# Designing a minibinder for a MaoC-like domain

The target is a MaoC-like domain-containing protein from Alphaproteobacteria: MSAPSGQSEGCVMADRSNHYALPDNLDLGQLQTTPEMTERYAALTDDYNPIHVDADFASKTAFGAPIIHGTMGLNLLVDALETTFGESFPELRIDVRFIRPVRVGSTIRARGRLADSNDRRYEIFVETETGDRAVEGTCSLGPPAPTSARDSAKGNNPEDHS

The starting binder has 80 residues: MALRVRLPLSEVPEEERSRVSPGEARKAAKDAFKRIAAALDEEVARRARGEEEEEEREVSVEIRAFPRLQLFRLLLRSPR

Modelled complex:
């Protein structure tokens, strides 16, 4: 299974875009949220809205309990998509809507599904463990990076074989 | 409630993207998340006061830069 320089790039992808073998489903990670986590997130983002960090305050609102920062779900999506696709698709774009607040203590999970392989577009979403959708939208990968840049990274790293 | 977020890359010349320092990228990411958080906080505050809307609101915030942002990665990996 040797990979001559001329064969490794073209035959593996079997198309013009270098990345036709896009996975149908994406596991974009999950995050079990805690009060300690929202306190750290508040410090990092400078978002100290008491609805996120003050249980007594939150108990007096229509929510009745603290909710996580809405941007935590976006953070999970962006980090995972950048890690998965950022080098191969430097122009990827995300367009999402924030649907529903999430209680602190819930686990959120981010996932994606290939919606259009020709447009390299994914449906993406964040849900709680009970299936309540908090964030939903799309990720468009856009044009791939030049093949030579990716081949250079692969050729120097033995871990790329497996 | 709906808040649209687009990660902007198209407004930064390709040559300049490679010259953005980690500190500049982190500040840009923090500033972008602050704009998103402010929009979400306004909606949360209205709901916390019991103000209800008949229809879902859409708030659009455009973020077009997509550098490898240390803030995103640190936030997720630290809590794990």
């Amino acid at each position: 299974m040797s990979a001559p320089s001329g064969q490794s790039e073209g035959c593996v992808m079997a198309d013009r875009s270098n990345h036709y073998a896009l996975p149908d489903n994406l596991d974009l990670g999950q995050l079990q949220t805690t009060p300690e986590m929202t306190e750290r997130y508040a410090a990092l983002t400078d978002d100290y809205n008491p609805i996120h960090v003050d249980a007594d305050f939150a108990s007096k609102t229509a929510f009745g309990a603290p909710i996580i920062h809405g941007t935590m779900g976006l953070n999970l999506l962006v980090d995972a998509l950048e890690t998965t696709f950022g080098e191969s698709f430097p122009e990827l774009r995300i367009d999402v809507r924030f649907i529903r607040p999430v209680r602190v203590g819930s686990t959120i999970r981010a996932r994606g599904r290939l919606a259009d392989s020709n447009d390299r577009r994914y449906e993406i979403f964040v849900e709680t463990e009970t299936g309540d959708r908090a964030v939903e939208g799309t990720c468009s990968l856009g044009p791939p990076a030049p093949t030579s840049a990716r081949d250079s990274a692969k050729g120097n790293n033995p871990e790329d074989h497996s | 409630m709906a808040l649209r977020v687009r990660l902007p890359l198209s407004e930064v010349p390709e040559e300049e993207r490679s010259r953005v320092s980690p500190g500049e990228a982190r500040k840009a990411a923090k500033d972008a998340f602050k704009r998103i958080a402010a929009a979400l906080d306004e909606e949360v505050a209205r709901r916390a006061r019991g103000e209800e809307e008949e229809e879902e609101r859409e708030v659009s915030v455009e973020i077009r830069a997509f550098p490898r942002l240390q803030l995103f990665r640190l936030l997720l990996r630290s809590p794990r």

Every structure here is computed rather than measured, as is every judgment that a change raises, lowers or preserves binding.

1. We begin with R68Y, in a binder loop where the arginine only grazes target E82. Looking at this replacement, the predicted binding verdict is neutral. The tyrosine finds no lasting contact, so probably little is lost or gained. The starting design remains the parent, our best design so far.

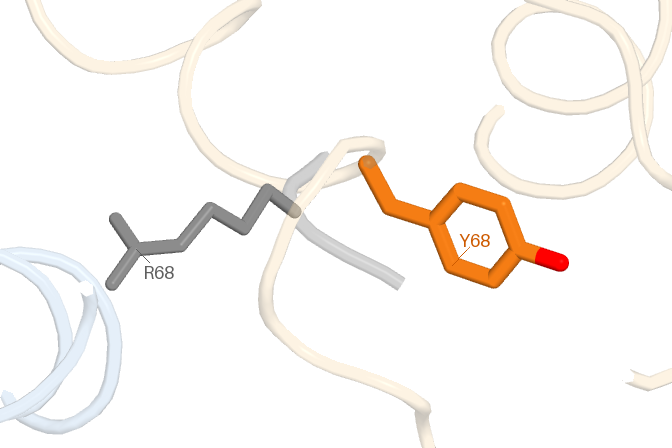
R68Y, with no target residue near enough to draw; in the close-ups, old side chains are gray, new ones orange and target residues blue. Only one of the repeated predictions is pictured each time, with dashes for its possible hydrogen bonds; a bond that most other predictions lack is treated as absent in the text.

2. Next come A2E, A48P and F72R together. Binder A2 lies against target R97 and shares a backbone hydrogen bond with F98. Helical A48 brushes target T61, A62 and F63, and loop residue F72 rests on target N75. For this variant, the predicted affinity declines. No reliable pose emerges. Proline may disturb the helix, but we cannot single out a cause, and we keep the parent.

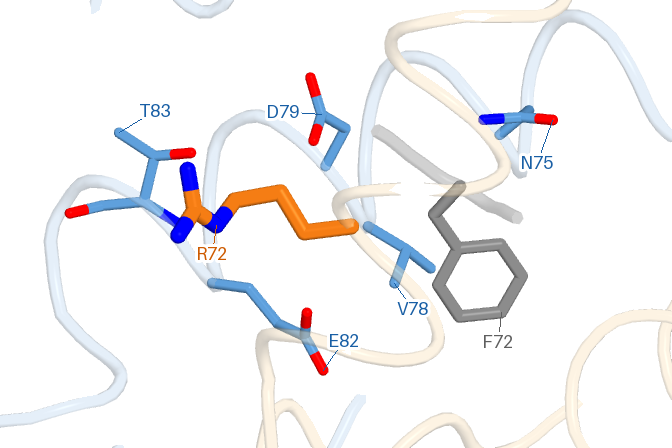
F72R laid onto the parent's pose, near target N75, V78 and D79.

3. Q70R changes a binder loop glutamine that has no stable contact with the target. We note that it improves the computed affinity. The arginine lightly touches target E82 and T83, while binder A65 and P67 settle against target E82 and G86. A positive charge plausibly suits this acidic stretch of helix. This variant becomes the parent.

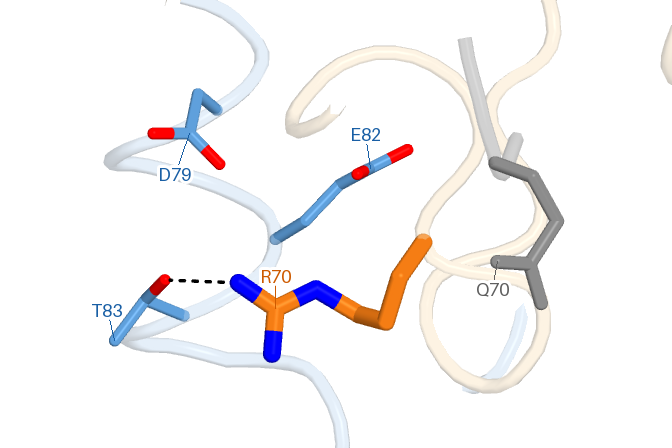
Q70R beside target D79, E82 and T83.

4. Now we combine R4M, E56D and I63A. Binder R4, on the first strand, leans on target R97, with which loop residue E56 forms a salt bridge. I63, on the second strand, has no regular target partner. Binding-wise, the variant is predicted to be impaired. Its pose is too uncertain to tell us why, and the parent stays.

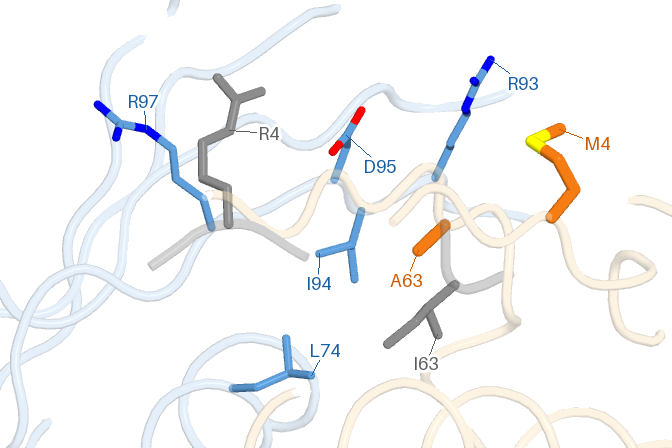
R4M and I63A laid onto the parent's pose, near target L74, D95 and R97.

5. Take A28R, R57Q and R70L. Binder A28, in the helix, and R57, in the second strand, make no consistent target contact, while R70 skims target E82 and T83. In the model, these replacements seem unfavorable to binding. Positions 28 and 57 still find no partner. L70 lies against target D79, and binder A65 and P67 lose their contacts. Leucine is a poor chemical match for aspartate, but its share of the loss is unknown. We keep the parent.

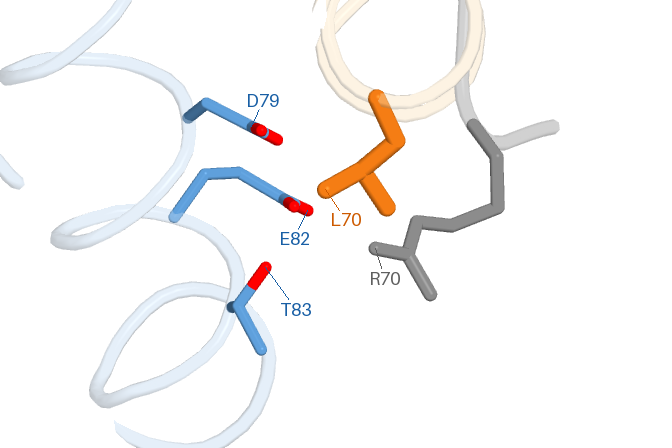
R70L beside target D79, E82 and T83.

6. E11I replaces a glutamate on the binder's first strand that has no settled hold on the target. The resulting complex is predicted to be far tighter than the parent's. I11 nestles against target G86 and P90 and forms a backbone hydrogen bond with P90. Binder S10 gains a hydrogen bond to target E91, though binder P67 leaves target G86. Isoleucine favors strands and suits a nonpolar patch, so it probably secures this end of the strand pairing. We carry it forward.

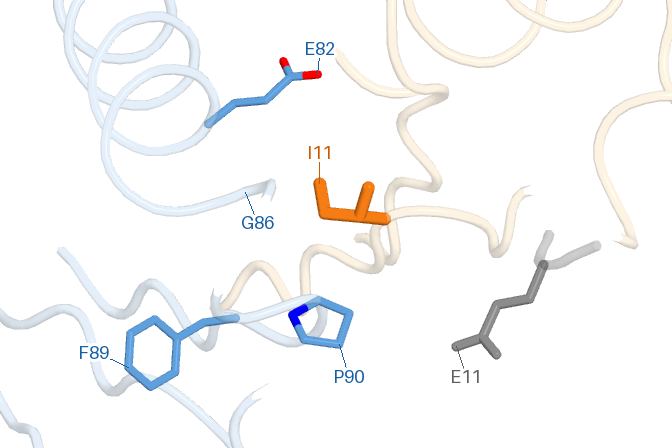
E11I near target G86, F89 and P90.

7. Here is R4M alone. In the current parent, R4 forms a salt bridge with target D95 and lies along R97. Looking at R4M, the computed verdict is unfavorable. The methionine just reaches target F98, the pose shifts, and binder M1, L3 and V5 lose their backbone hydrogen bonds to target I99, F98 and V96. The salt bridge may help hold the strands in alignment. The parent keeps R4.

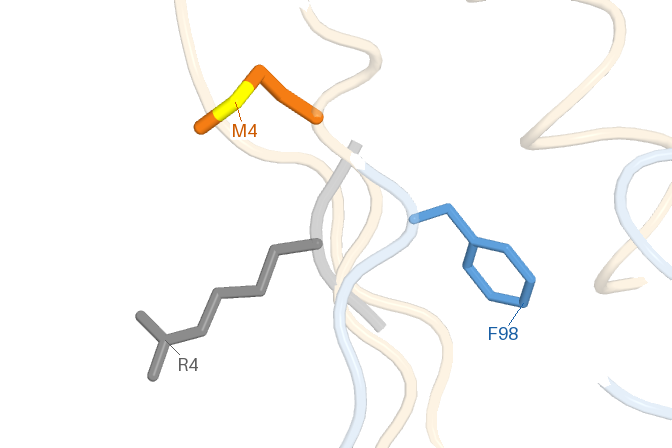
R4M with target F98.

8. R4N puts a short polar side chain in place of that same arginine, the partner of target D95 and R97. For this variant, the predicted affinity declines. N4 makes only glancing contact with target R97 and F98, and the strand slips: binder L3 now pairs with target I99, and binder V5 with target F98. Neither methionine nor asparagine preserves the alignment, which suggests that arginine's charge and reach matter. The parent stays.

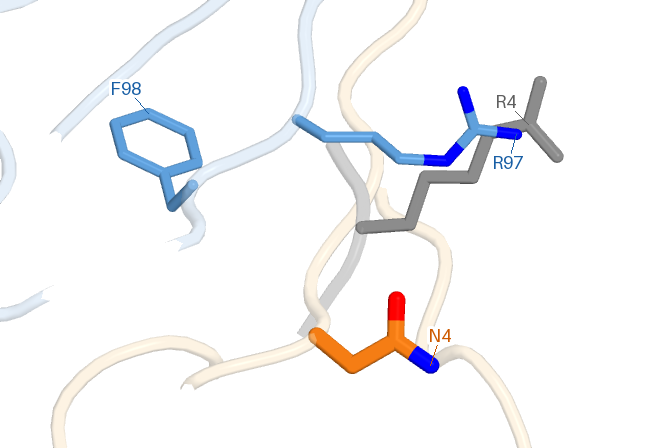
R4N with target R97 and F98.

9. We turn to M1K, F33Y and L74S. Binder M1 rests on target F98 and I99, with a backbone hydrogen bond to I99. Helical F33 sits on target T71, L74 and N75, and the binder's own L74, in a loop, grazes target L44. Together, the replacements greatly weaken the predicted affinity. Y33 keeps its neighbors and adds a hydrogen bond to target N75, but K1 hardly touches the target and S74 has no stable contact. Binder S10, I11 and E56 also lose interactions. Reduced nonpolar packing may contribute, though no replacement is isolated. We keep the parent.

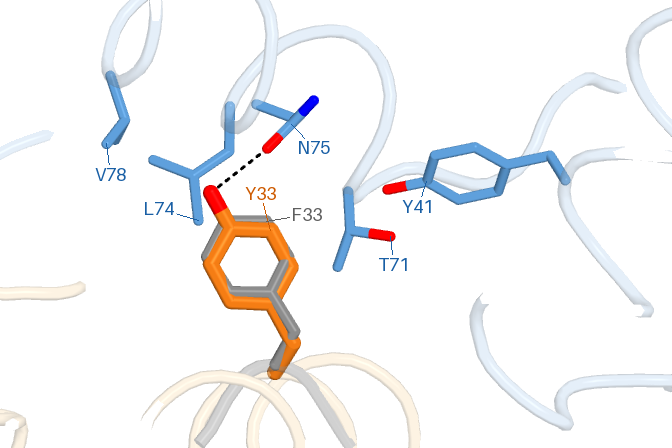
F33Y among target Y41, T71, L74, N75 and V78.

10. R70N changes the binder arginine that by now forms a salt bridge with target D79 and a hydrogen bond to T83. Binding-wise, the variant is predicted to be about the same. N70 holds neither contact, so these interactions appear dispensable in this parent. The contacts do not explain why arginine helped earlier. The parent retains R70.

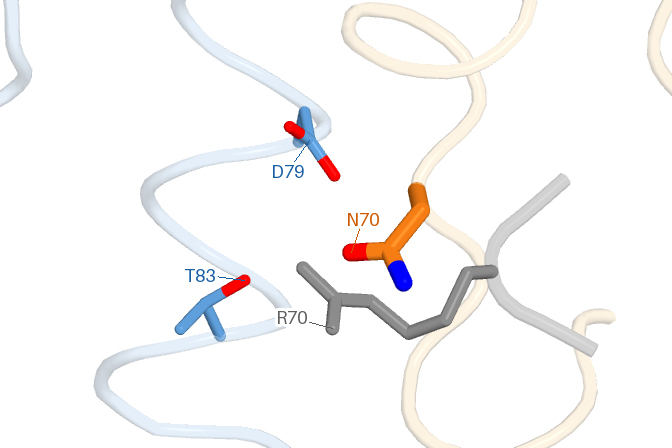
R70N with target D79 and T83.

11. I36Y changes a binder helix residue seated against target T71 and L74. Placed in the parent, it seems strongly unfavorable to modelled binding. Y36 touches the same residues, but binder M1, S10 and I11 lose contacts with target I99, E91 and G86, respectively. The larger ring may crowd the interface and loosen both ends of the strand. We keep I36.

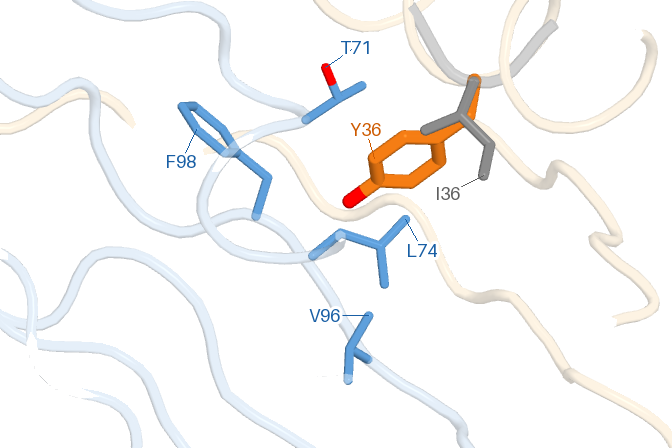
I36Y among target T71, L74, V96 and F98.

12. Consider P8Y, L75T and L76W. Binder P8, in the first strand, brushes target L92 and R93. In the binder loop, L75 contacts target N75, and L76 contacts target N75 and L76. This complex is predicted to be tighter than the parent's. Y8 lies against target R93, T75 makes a hydrogen bond involving backbone with target R40, and W76 spreads over target L31, M37 and R40. Removing a strand proline and adding broad aromatic surfaces could both help, but we cannot divide the credit. All three replacements enter the parent.

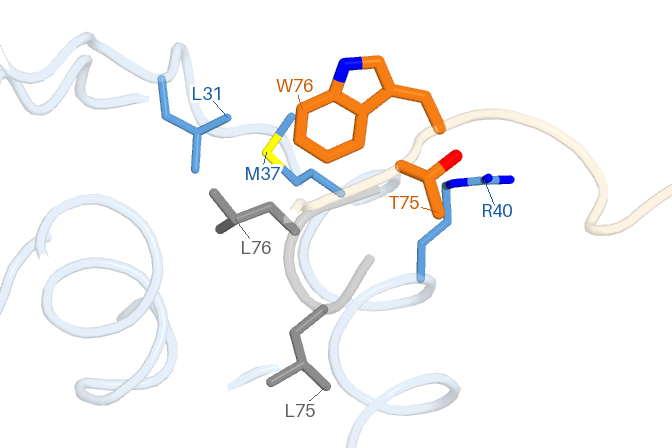
L76W and L75T near target L31, M37 and R40.

13. P79I replaces a loop proline near the binder's end that has no persistent target contact. Looking at P79I, the predicted verdict is neutral. I79 meets target R40 and Y41, and binder F72 and T75 gain contacts, but binder L74 leaves target Y41 and binder W76 leaves target M37. The loop appears to trade some contacts for others, and the parent stays.

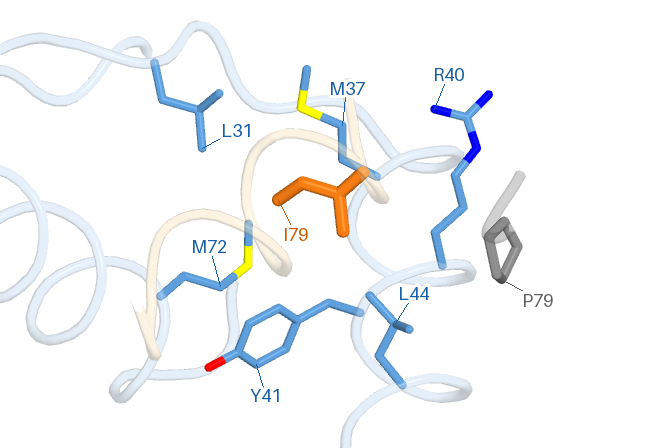
P79I near target M37, R40, Y41 and L44.

14. Now come R4M, V5L and K34R. Binder R4 bridges to target D95 and lies against the like-charged R97. Its strand neighbor V5 pairs by backbone with target V96 and touches F98, while helical K34 forms a salt bridge with target D46. For this variant, the predicted affinity declines steeply. The pose shifts, M4 has no stable partner, and L5 keeps target F98 but loses the backbone bond. R34 merely grazes target T45. R4M was unfavorable alone and probably contributes, while the others' effects are unresolved. We keep the parent.

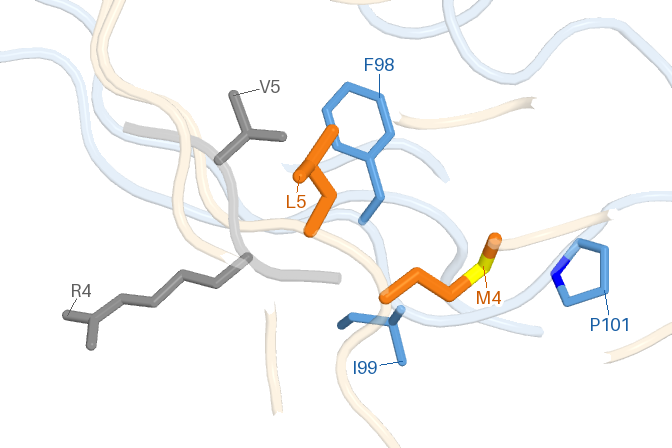
V5L and R4M near target F98, I99 and P101.

15. We try I11T, V44M and R47E. Binder I11 sits on target G86 and P90. In the binder helix, V44 fits against target I51, F63 and I67, and R47 lies on target F63. We note that the combination weakens the computed affinity. T11 keeps the backbone bond to target P90 but loses the packing, M44 retains only target I67, and E47 has no lasting contact. Each position gives up nonpolar contact, so any could contribute. The parent stays.

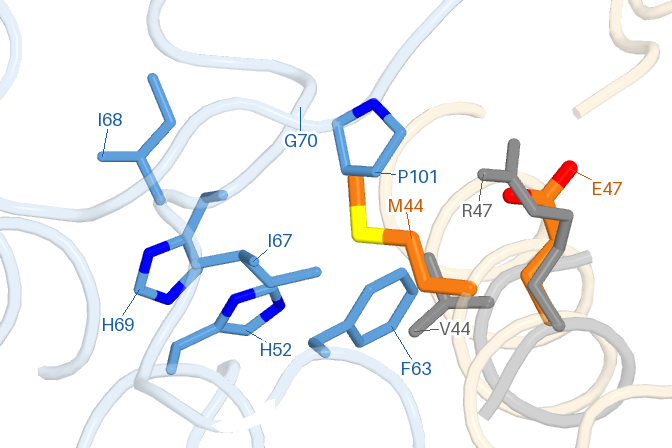
V44M and R47E near target F63, I67 and G70.

The best design is variant 12, which carries P8Y, E11I, Q70R, L75T and L76W. It is predicted to bind far better than the starting design, with a confidently modelled interface.

Its sequence is: MALRVRLYLSIVPEEERSRVSPGEARKAAKDAFKRIAAALDEEVARRARGEEEEEEREVSVEIRAFPRLRLFRLTWRSPR

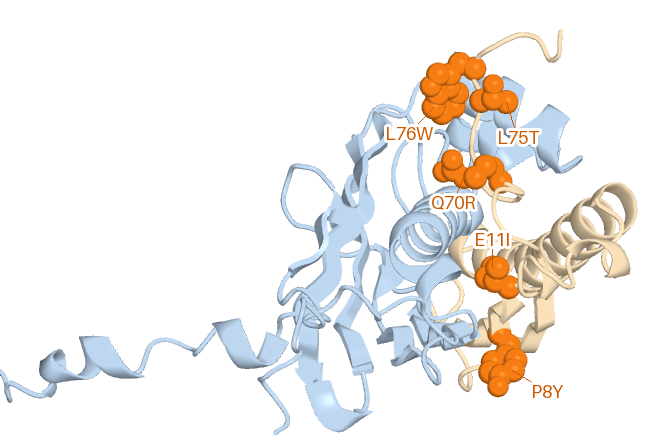
The final complex, with the target pale blue, the binder pale orange and side chains that differ from the start as orange spheres.

So what does this target want? The predictions favor a binder strand that pairs, backbone to backbone, with the target from P90 to I99. They favor arginine at binder position 4, opposite target D95, and a nonpolar, strand-forming isoleucine at position 11, against target G86 and P90. Uncharged replacements at position 4 are best avoided, since both of those tried shift the pose.

On the binder helix, the models favor isoleucine over bulky tyrosine at position 36, facing target T71 and L74. F33 and L40 add nonpolar contact, V44 and R47 cover target F63, and K34 pairs with target D46, although none of these is tested alone.

The predictions also favor Y8, T75 and W76 as a group, with the aromatic rings against target R93 and the patch around target M37. Binder positions 68, 70 and 79 look more tolerant once their surroundings are set. An added local contact is not enough by itself: the favored designs keep the strand aligned and the nonpolar packing intact.